# Editing a minibinder against 2,5-didehydrogluconate reductase

The target is 2,5-didehydrogluconate reductase, an NADPH-dependent enzyme of the aldo-keto reductase family. The binder is a 64-residue minibinder, edited step by step from one starting design.

Target sequence: MAGAWTIRSTVELRGGVRMPVLGLGVWQSPPGDETRNAVLAALRLGYRLVDTARAYRNEEDVGAAIRESGVPRDEVFVTTKLWNSDHGYDSTLRACDESLRRLGLDRLDLYLIHWPVPKLRGETWRAMERLLADGKARAIGVSNYTVRHLDELLASANEPPSVNQVELHPFLLQRELVDHCKAKGIQVEAYGPLVRGHKMENPVLQRVAHRVGRTPAQVLVRWGIEHGLVTIPKSVHEHRIRENADVFGFSLSPADLAALDGLDEGYRTSWDPTDAP

Starting binder sequence: MYEEALERLLKKHPDFVLEKSEENKYYYFFIGYDKKKDMWLVWVVDKDTYKAWAYFYPGNPFSR

The predicted pose of the binder on its target:
């Protein structure tokens, strides 16, 4: 589908919730002015998805930036995530309320389980389902779930996850996981799309970037969009936030996509959850 | 139990420098920096068996 994507383009999650295809990740963005200014810059440039987490310790700054931006709340898609030590039914409900307080919001657009910590996954998901039913999150999902973890969840869930957020870029295609998510109606959201700055000198990436007249970073972001992923590049620097969003004025040919897909080598910049209990 | 779990972890993973701990009913969560891997990790350690595994820690536990 070579439709005319724009920075305001969305995908439809289960239940009809619209999720922007491009967002700002604030993973490891320092709390305070640095995070607040990055989110403000992104919103002014047209970003409408901001991805944070309890573990990033910057939810307050994200919320402040949204309020300072003047963008209506209903136009901003806000994601945060439940941290590992808060798994459990009651603790999940409390953690969500605490995140809402830190953000200064009365509801999330998406709430995710950050990692598949064992023993409490069932009751944690039941709490997630309660949060969805109560309207505290418009959508619920998971992060770093493998096929095995997703199948365990789906076997007993009343509400399937809308999203699985995982590391994904041309050097880590995760084809089996992506295909499984698509078959189950789960939207894939790619974190670390810029490979944390590694692999930028790769000859194939460089040749595609040269041919389309863009930077390697722009090619990597566009690649995710072309594959139907939601992508959340991270930066605290306004010029990179601008660069990462300037991805709607070109397209990647089928030959470009095939060449980039051929770069898959299972390269992870984060920890591999495959053997996590 | 905490001291033994941490001692066993550090013996097995000498490049790991503990910065912060959390826990739930079943697990200790040891958050720190691995000097060899050059990355932040959270080690999840079973309180009963001391079996351990790690996840990438996406936050900076000391940032303000």
């Amino acid at each position: 589908m070579a439709g005319a994507w724009t920075i305001r383009s969305t995908v439809e999650l289960r239940g009809g919730v619209r999720m922007p295809v491009l967002g700002l990740g604030v993973w490891q963005s320092p709390p305070g002015d640095e995070t607040r200014n990055a989110v403000l810059a992104a919103l002014r440039l047209g970003y409408r998805l901001v991805d944070t987490a309890r573990a990033y310790r910057n939810e307050e700054d994200v919320g402040a930036a949204i309020r300072e931006s003047g963008v209506p709340r209903d136009e901003v898609f806000v994601t945060t995530k439940l941290w590992n030590s808060d798994h459990g039914y009651d603790s999940t409900l409390r953690a969500c309320d605490e995140s809402l307080r830190r953000l200064g919001l009365d509801r999330l657009d998406l709430y995710l389980i950050h990692w598949p910590v064992p023993k409490l996954r069932g009751e944690t998901w039941r709490a997630m389902e309660r949060l969805l039913a109560d309207g505290k999150a418009r959508a619920i999902g998971v992060s770093n779930y493998t096929v095995r973890h997703l199948d365990e969840l789906l076997a007993s869930a009343n509400e399937p996850p809308s999203v699985n957020q995982v590391e994904l870029h041309p050097f880590l295609l995760q084809r089996e996981l992506v295909d499984h998510c698509k078959a189950k109606g789960i939207q894939v959201e790619a974190y670390g799309p810029l490979v944390r700055g590694h692999k930028m000198e790769n000859p194939v990436l460089q040749r595609v970037a040269h041919r389309v007249g863009r930077t390697p970073a722009q090619v990597l972001v566009r690649w995710g969009i072309e594959h139907g992923l939601v992508t959340i590049p991270k930066s605290v620097h306004e010029h990179r936030i601008r660069e990462n969003a300037d991805v709607f004025g070109f397209s990647l040919s089928p030959a470009d996509l095939a060449a980039l897909d051929g770069l898959d080598e299972g390269y992870r910049t984060s920890w591999d959850p495959t053997d996590a209990p | 139990m905490y001291e033994e779990a941490l001692e066993r972890l550090l013996k097995k993973h000498p490049d790991f420098v503990l910065e912060k701990s959390e826990e739930n009913k079943y697990y200790y969560f040891f958050i720190g920096y691995d000097k060899k891997k050059d990355m932040w990790l959270v080690w999840v350690v079973d309180k009963d068996t001391y079996k351990a595994w790690a996840y990438f820690y996406p936050g900076n536990p000391f940032s303000r």

The site on the target is rich in aromatic residues and prolines. Its loops supply Trp27, Gln28, Pro30, Pro31, Trp83, His114 to Leu120, Ser270, Trp271, Ala276 and Pro277, while helices add Arg54 to Asp61, Asn84 and Ser85. Charge is scattered around this surface, notably on Arg54, Arg57, Asp61 and Lys119.

The starting binder covers the site mainly with its fourth strand, residues 53 to 56, and the loop that follows. Elsewhere, binder Glu22 hydrogen-bonds to target Trp83 and Ser85, and binder Asp46 forms a salt bridge with target Lys119.

All structures and outcomes here were computed; no binder was made or tested, so every effect on binding is a prediction. Each mutant is compared with the running best, which is replaced only when a mutant ranks better.

## 1. R64L

This edit replaced Arg64, in the binder's C-terminal loop, with leucine. The arginine made only slight contact with target Pro31.

The mutant ranked about the same, so the edit is predicted to be tolerated, and the starting design remained the running best. Leu64 had no reliable modelled position, so its contacts cannot be read. The old side chain's light contact may explain why so little changed.

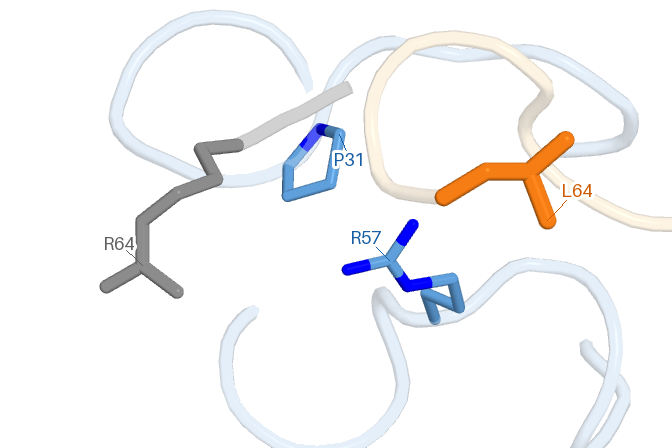
Close-up of R64L, with the old side chain in gray, the new one in orange and target residues Pro31 and Arg57 in blue. Here and below, any dashes link polar atoms that lie close in one sampled model; the text follows the consensus of the predictions, so the two can differ.

## 2. F56L + N60Y

Two binder positions changed together. Phe56, on strand 4, packed against target Trp27, Trp115, Arg196, Ser270 and Trp271. Asn60, in the following loop, gave a backbone hydrogen bond to target Arg57.

Predicted affinity increased, and both edits were carried forward. Leu56 kept only Ser270 from the old set, whereas Tyr60 packed along target Gln28, Ser29, Pro30 and Pro31 and retained the backbone bond to Arg57. Tyrosine's larger aromatic side chain probably suits this proline-bearing stretch, but the two edits were not separated, so neither can take the credit.

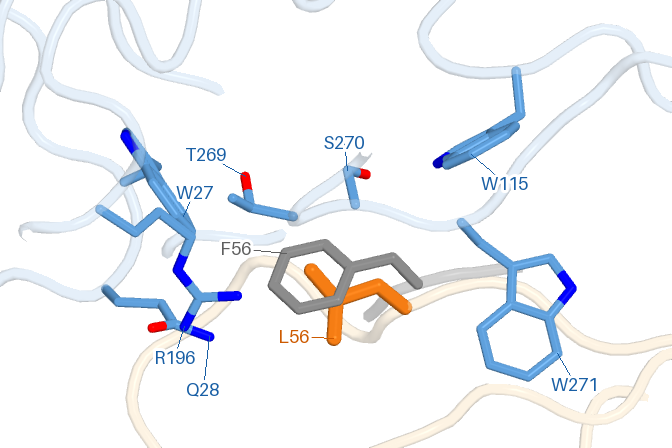
Close-up of F56L beside target residues Trp27, Gln28, Trp115, Arg196, Thr269, Ser270 and Trp271.

## 3. Y55F

Tyr55 sits in the middle of the binder's strand 4. In the running best it packed on target Trp115. The edit to phenylalanine removes its hydroxyl and keeps the ring.

The mutant ranked better and became the running best. Phe55 still packed on Trp115 and added target Ala276. Nearby, binder Tyr57 now hydrogen-bonded to the backbone of target Ala55 and packed on Trp83. A likely reason is that a purely nonpolar ring is better matched to this largely nonpolar pocket.

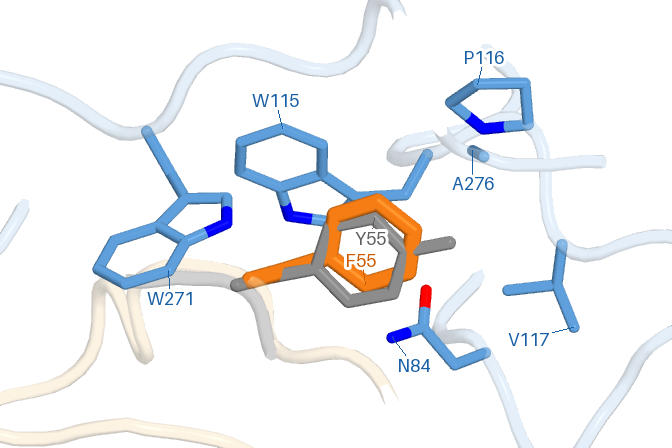
Close-up of Y55F beside target residues Asn84, Trp115, Pro116, Val117, Trp271 and Ala276.

## 4. P58D

Pro58 lies in the loop after strand 4. It paired backbone to backbone with target Gln28 and packed on target Ala55, Tyr56, Trp83 and His114. Here it became aspartate.

Predicted affinity decreased, and proline was kept. Asp58 gained hydrogen bonds to target His114 and Trp115, but the pairing with Gln28 disappeared, as did the packing on Ala55, Tyr56 and Trp83. In this background, the polar gains probably did not repay the lost contacts.

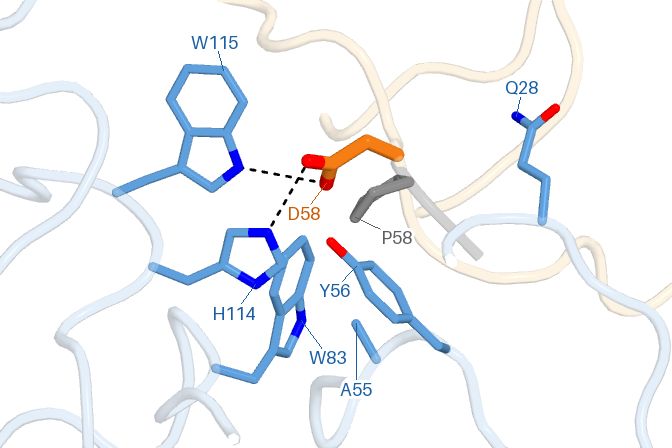
Close-up of P58D beside target residues Gln28, Ala55, Tyr56, Trp83, His114 and Trp115.

## 5. F29Y + F55L + P58K

Three binder residues changed at once. Phe29, on strand 2, packed on target Asn84, Ser85 and Val117; Phe55 packed on Trp115 and Ala276; Pro58 held the loop contacts described above.

The combination ranked far worse and was dropped. None of the three new side chains had a trustworthy modelled position, so the contacts offer no explanation, and this mutant alone cannot show which edit did the harm.

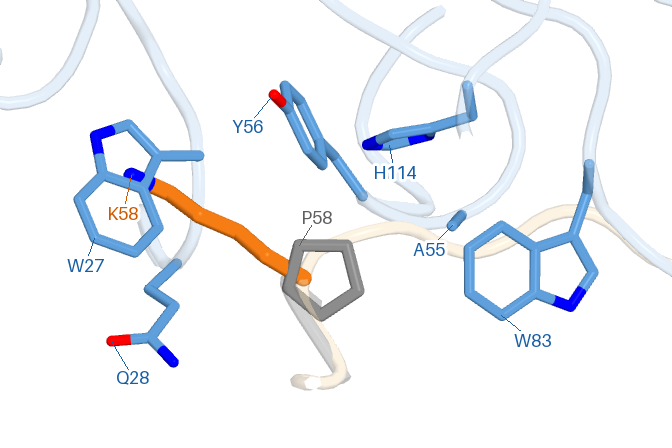
Close-up of P58K, laid onto the earlier design's pose, beside target residues Trp27, Gln28, Ala55, Tyr56, Trp83 and His114.

## 6. P58K

This mutant carried the lysine edit alone, at the same binder Pro58, with its backbone pairing to Gln28 and its packing on Ala55, Tyr56, Trp83 and His114.

It too ranked far worse, and the running best stood. Lysine at 58 is therefore enough for a large predicted loss, though that does not clear the other two edits of the previous mutant. Lys58 could not be placed reliably; its much longer side chain may simply not fit where proline did.

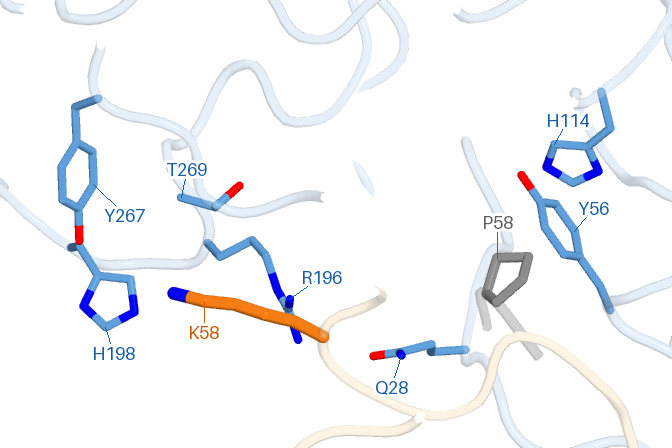
Close-up of P58K, laid onto the earlier design's pose, beside target residues Gln28, Tyr56, His114, Arg196, His198, Tyr267 and Thr269.

## 7. A54L + F55D

Both edits fall on the binder's strand 4. Ala54 gave a backbone hydrogen bond to target Trp271 and packed on it, while Phe55 packed on Trp115 and Ala276.

The pair is predicted to be severely damaging, and neither edit was kept. Neither new residue settled into a dependable modelled position. A charged aspartate in a nonpolar pocket is a plausible problem, but leucine at 54 could be equally to blame.

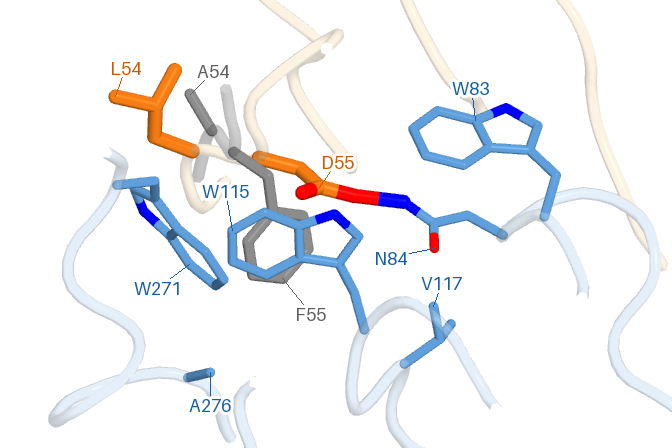
Close-up of F55D and A54L beside target residues Trp83, Asn84, Trp115, Val117, Trp271 and Ala276.

## 8. A54L

Leucine at binder position 54 was next modelled alone, replacing the alanine that bonded to and packed on target Trp271.

The mutant ranked far worse, and Ala54 stayed. The backbone hydrogen bond to Trp271 survived, but the packing on it was lost, both from residue 54 and from binder Leu41. Phe55 moved from Ala276 to Trp271, and Pro58 gave up its pairing with Gln28. Leucine's extra bulk probably disturbed a closely packed strand.

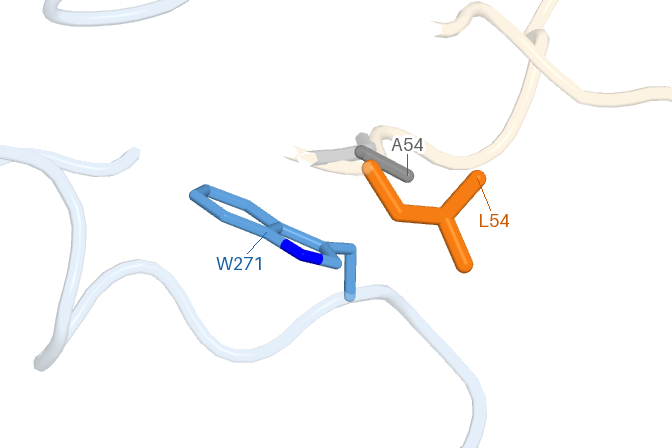
Close-up of A54L beside target residue Trp271.

## 9. P58Y

Binder Pro58, still paired with target Gln28 and packed on Ala55, Tyr56, Trp83 and His114, was replaced by tyrosine.

A large drop in predicted affinity followed, so proline remained. The model gave no dependable placement for Tyr58. Tyrosine and lysine differ in charge, but both are much larger than proline, so limited room is a reasonable inference for both results.

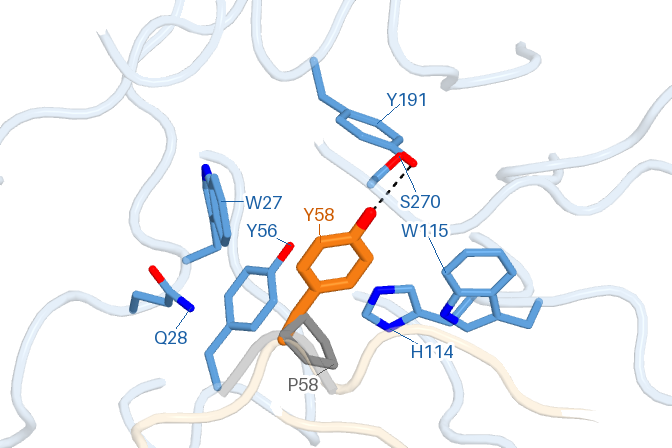
Close-up of P58Y beside target residues Trp27, Gln28, Tyr56, His114, Trp115, Tyr191 and Ser270.

## 10. E22F

Glu22, on the binder's strand 1, hydrogen-bonded to target Trp83 and Ser85 and packed on Ser85. The edit put phenylalanine there.

The mutant ranked far worse and was set aside. Phe22 had no clear modelled position. Its side chain can make neither the hydrogen bonds nor the charge interactions available to glutamate, which is the likely source of the loss.

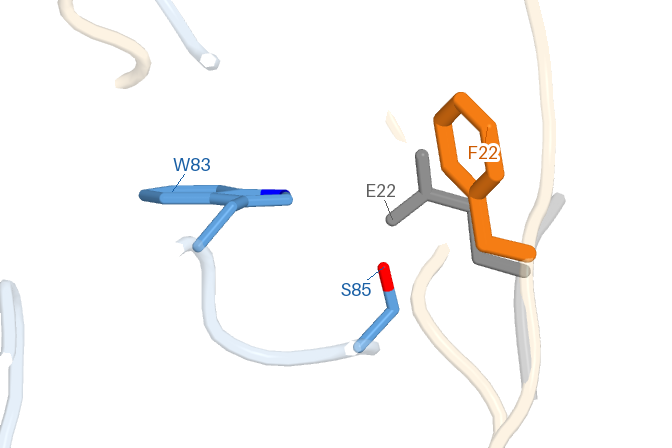
Close-up of E22F beside target residues Trp83 and Ser85.

## 11. Y26W + Y27F + F55E

Binder Tyr26 packed on target Lys119 and Leu120, Tyr27 on Val117, Pro118 and Lys119, and Phe55 on Trp115 and Ala276. All three were edited together.

This combination is expected to hurt binding badly, and the running best was unchanged. Trp26 and Phe27 kept their predecessors' contacts. Glu55 hydrogen-bonded to target Asn84 and packed on Trp115 and Trp271, but lost Ala276, and the neighboring loop lost contacts with Ala55 and Trp83. Suspicion falls on the charge placed in a nonpolar pocket, although the edits were never separated.

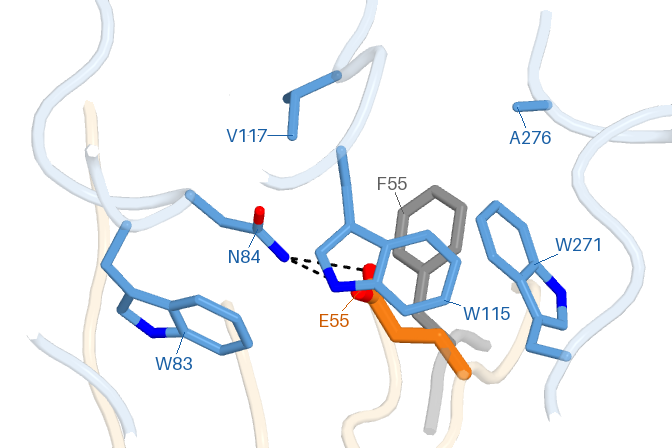
Close-up of F55E beside target residues Trp83, Asn84, Trp115, Val117, Trp271 and Ala276.

## 12. A54F + Y60S

Ala54 again held target Trp271 by packing and a backbone hydrogen bond. Tyr60 packed on Gln28, Ser29, Pro30 and Pro31 and bonded through its backbone to Arg57. They became phenylalanine and serine.

The mutant ranked worse, and both original residues stayed. Phe54 preserved both contacts with Trp271, but binder Leu41 lost its own. Ser60 grazed the surface Tyr60 had covered and no longer bonded to Arg57. Serine is probably too small to replace tyrosine here, though the share owed to each edit is unknown.

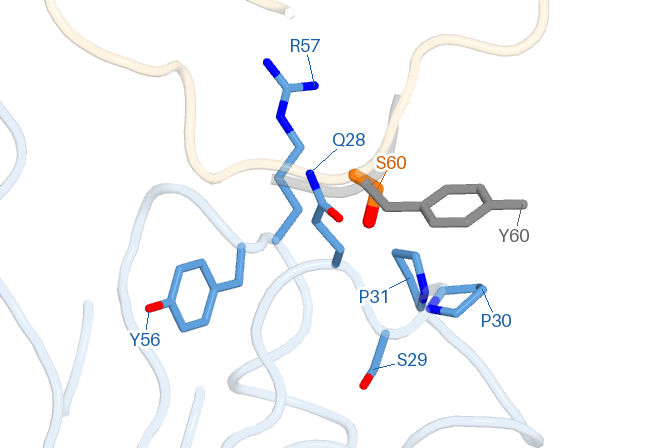
Close-up of Y60S beside target residues Gln28, Ser29, Pro30, Pro31, Tyr56 and Arg57.

## 13. Y57W

Tyr57, in the binder loop after strand 4, hydrogen-bonded to the backbone of target Ala55 and packed on Trp83. This edit exchanged it for tryptophan.

Predicted affinity decreased, so Tyr57 was retained. Trp57 still packed on Trp83, but its bond to Ala55 was gone. Pro58 traded its pairing with Gln28 for packing on Trp27, and Tyr60 let go of Gln28 and Pro30. The larger ring system may have pushed the loop out of place.

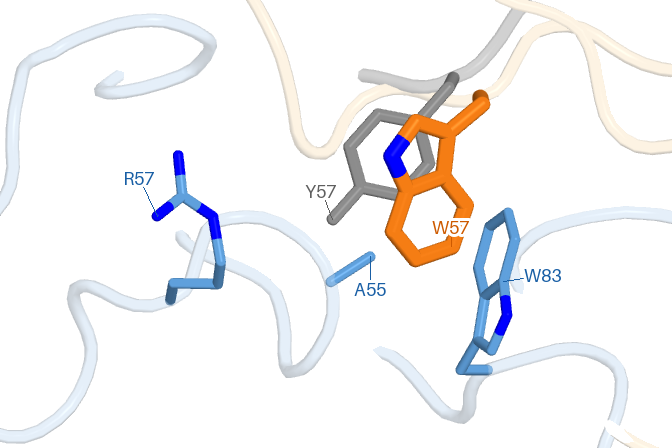
Close-up of Y57W beside target residues Ala55, Arg57 and Trp83.

## 14. W53F

Trp53 opens the contacting part of binder strand 4, where it packed on target Pro118 and Pro277. Phenylalanine is a smaller aromatic replacement.

The edit is predicted to be advantageous, and the mutant became the running best. Phe53 kept both prolines and added Ala276, while binder Leu56 gained a backbone hydrogen bond to Trp115. A smaller nonpolar ring probably fits this patch more comfortably.

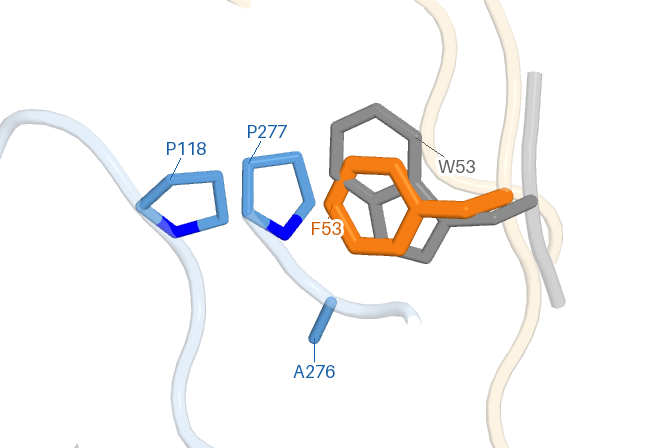
Close-up of W53F beside target residues Pro118, Ala276 and Pro277.

## 15. K20F + K37R + P58D

Binder Lys20, on strand 1, sat near target Arg54, which carries the same charge. Lys37, in a loop, packed on Trp271. Pro58 paired with Gln28 and packed on Ala55, Tyr56, Trp83 and His114.

Together the edits ranked better and became the running best. Phe20 only brushed Arg57, and Arg37 packed on Trp271 as lysine had. Asp58 hydrogen-bonded to Tyr56 and His114, while Tyr60 gained backbone pairing with Ala55 and packing on Tyr56 and Arg57. Relief of the repulsion between Lys20 and Arg54 is a plausible contributor. P58D alone had ranked worse in an earlier background, so its part here remains unresolved.

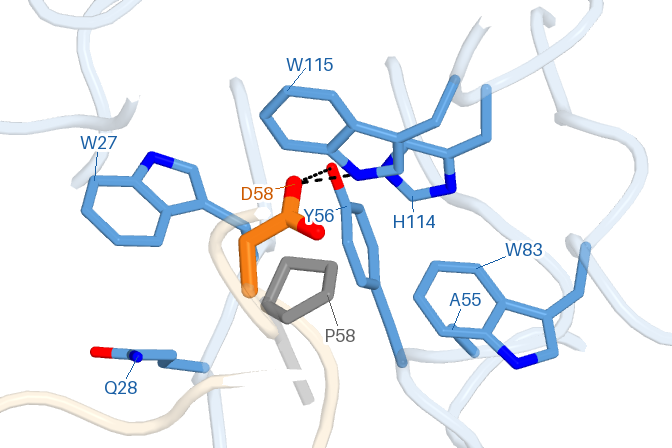
Close-up of P58D beside target residues Trp27, Gln28, Ala55, Tyr56, Trp83, His114 and Trp115.

## 16. H13Q

His13 lies in a binder loop with no lasting contact to the target. The edit made it glutamine.

The mutant ranked worse and was not adopted. Gln13 did not touch the target either. Farther away, Tyr57 regained its bond to Ala55 and Asp58 packed on Tyr56, but Tyr60 lost its packing on Tyr56 and Arg57. These mixed shifts do not clearly explain the result.

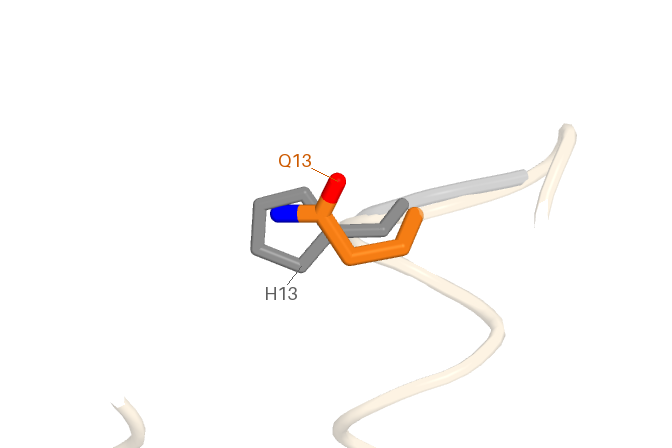
Close-up of H13Q, with no target residue near enough to be drawn.

## The final design

The overall best was the K20F + K37R + P58D mutant, which also carries F56L, N60Y, Y55F and W53F. It ranked far better than the starting design, with a confidently modelled interface.

Final binder sequence: MYEEALERLLKKHPDFVLEFSEENKYYYFFIGYDKKRDMWLVWVVDKDTYKAFAFLYDGYPFSR

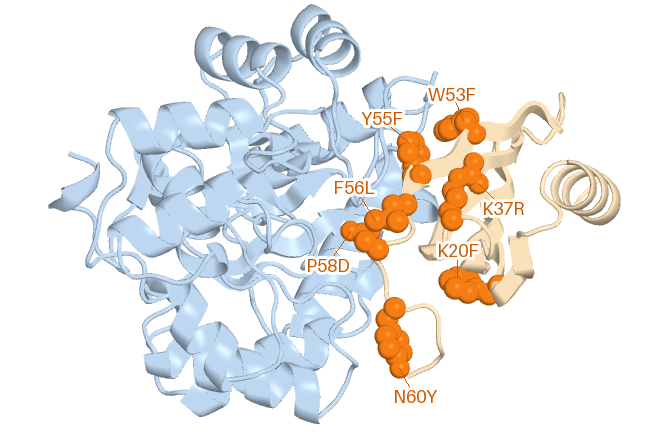
The whole final complex, with the target in pale blue, the binder in pale orange and the side chains that differ from the start as orange spheres.

## What this target wants from a binder

The predictions favor a nonpolar center on strand 4. Phenylalanine at 53 and 55 serves the surface formed by target Trp115, Pro118, Ala276 and Pro277; acidic residues at 55 appeared only in failing combinations and are best avoided. Position 54 favors small alanine against Trp271: leucine alone brought a large loss, and phenylalanine ranked worse alongside Y60S.

Around that center, polarity matters. Glu22 should stay to engage Trp83, Ser85 and, in the final model, Arg54. Asp46, never edited, pairs with Lys119. A positive charge at 20, close to Arg54, is probably unhelpful, though its removal was modelled only in company.

In the loop, the predictions favor tyrosine at 57 over tryptophan. Tyrosine at 60 covers Pro30, Pro31, Tyr56 and Arg57, though its benefit was never isolated. Position 58 should avoid long side chains such as lysine and tyrosine; the choice between proline and aspartate appears to depend on the surrounding sequence.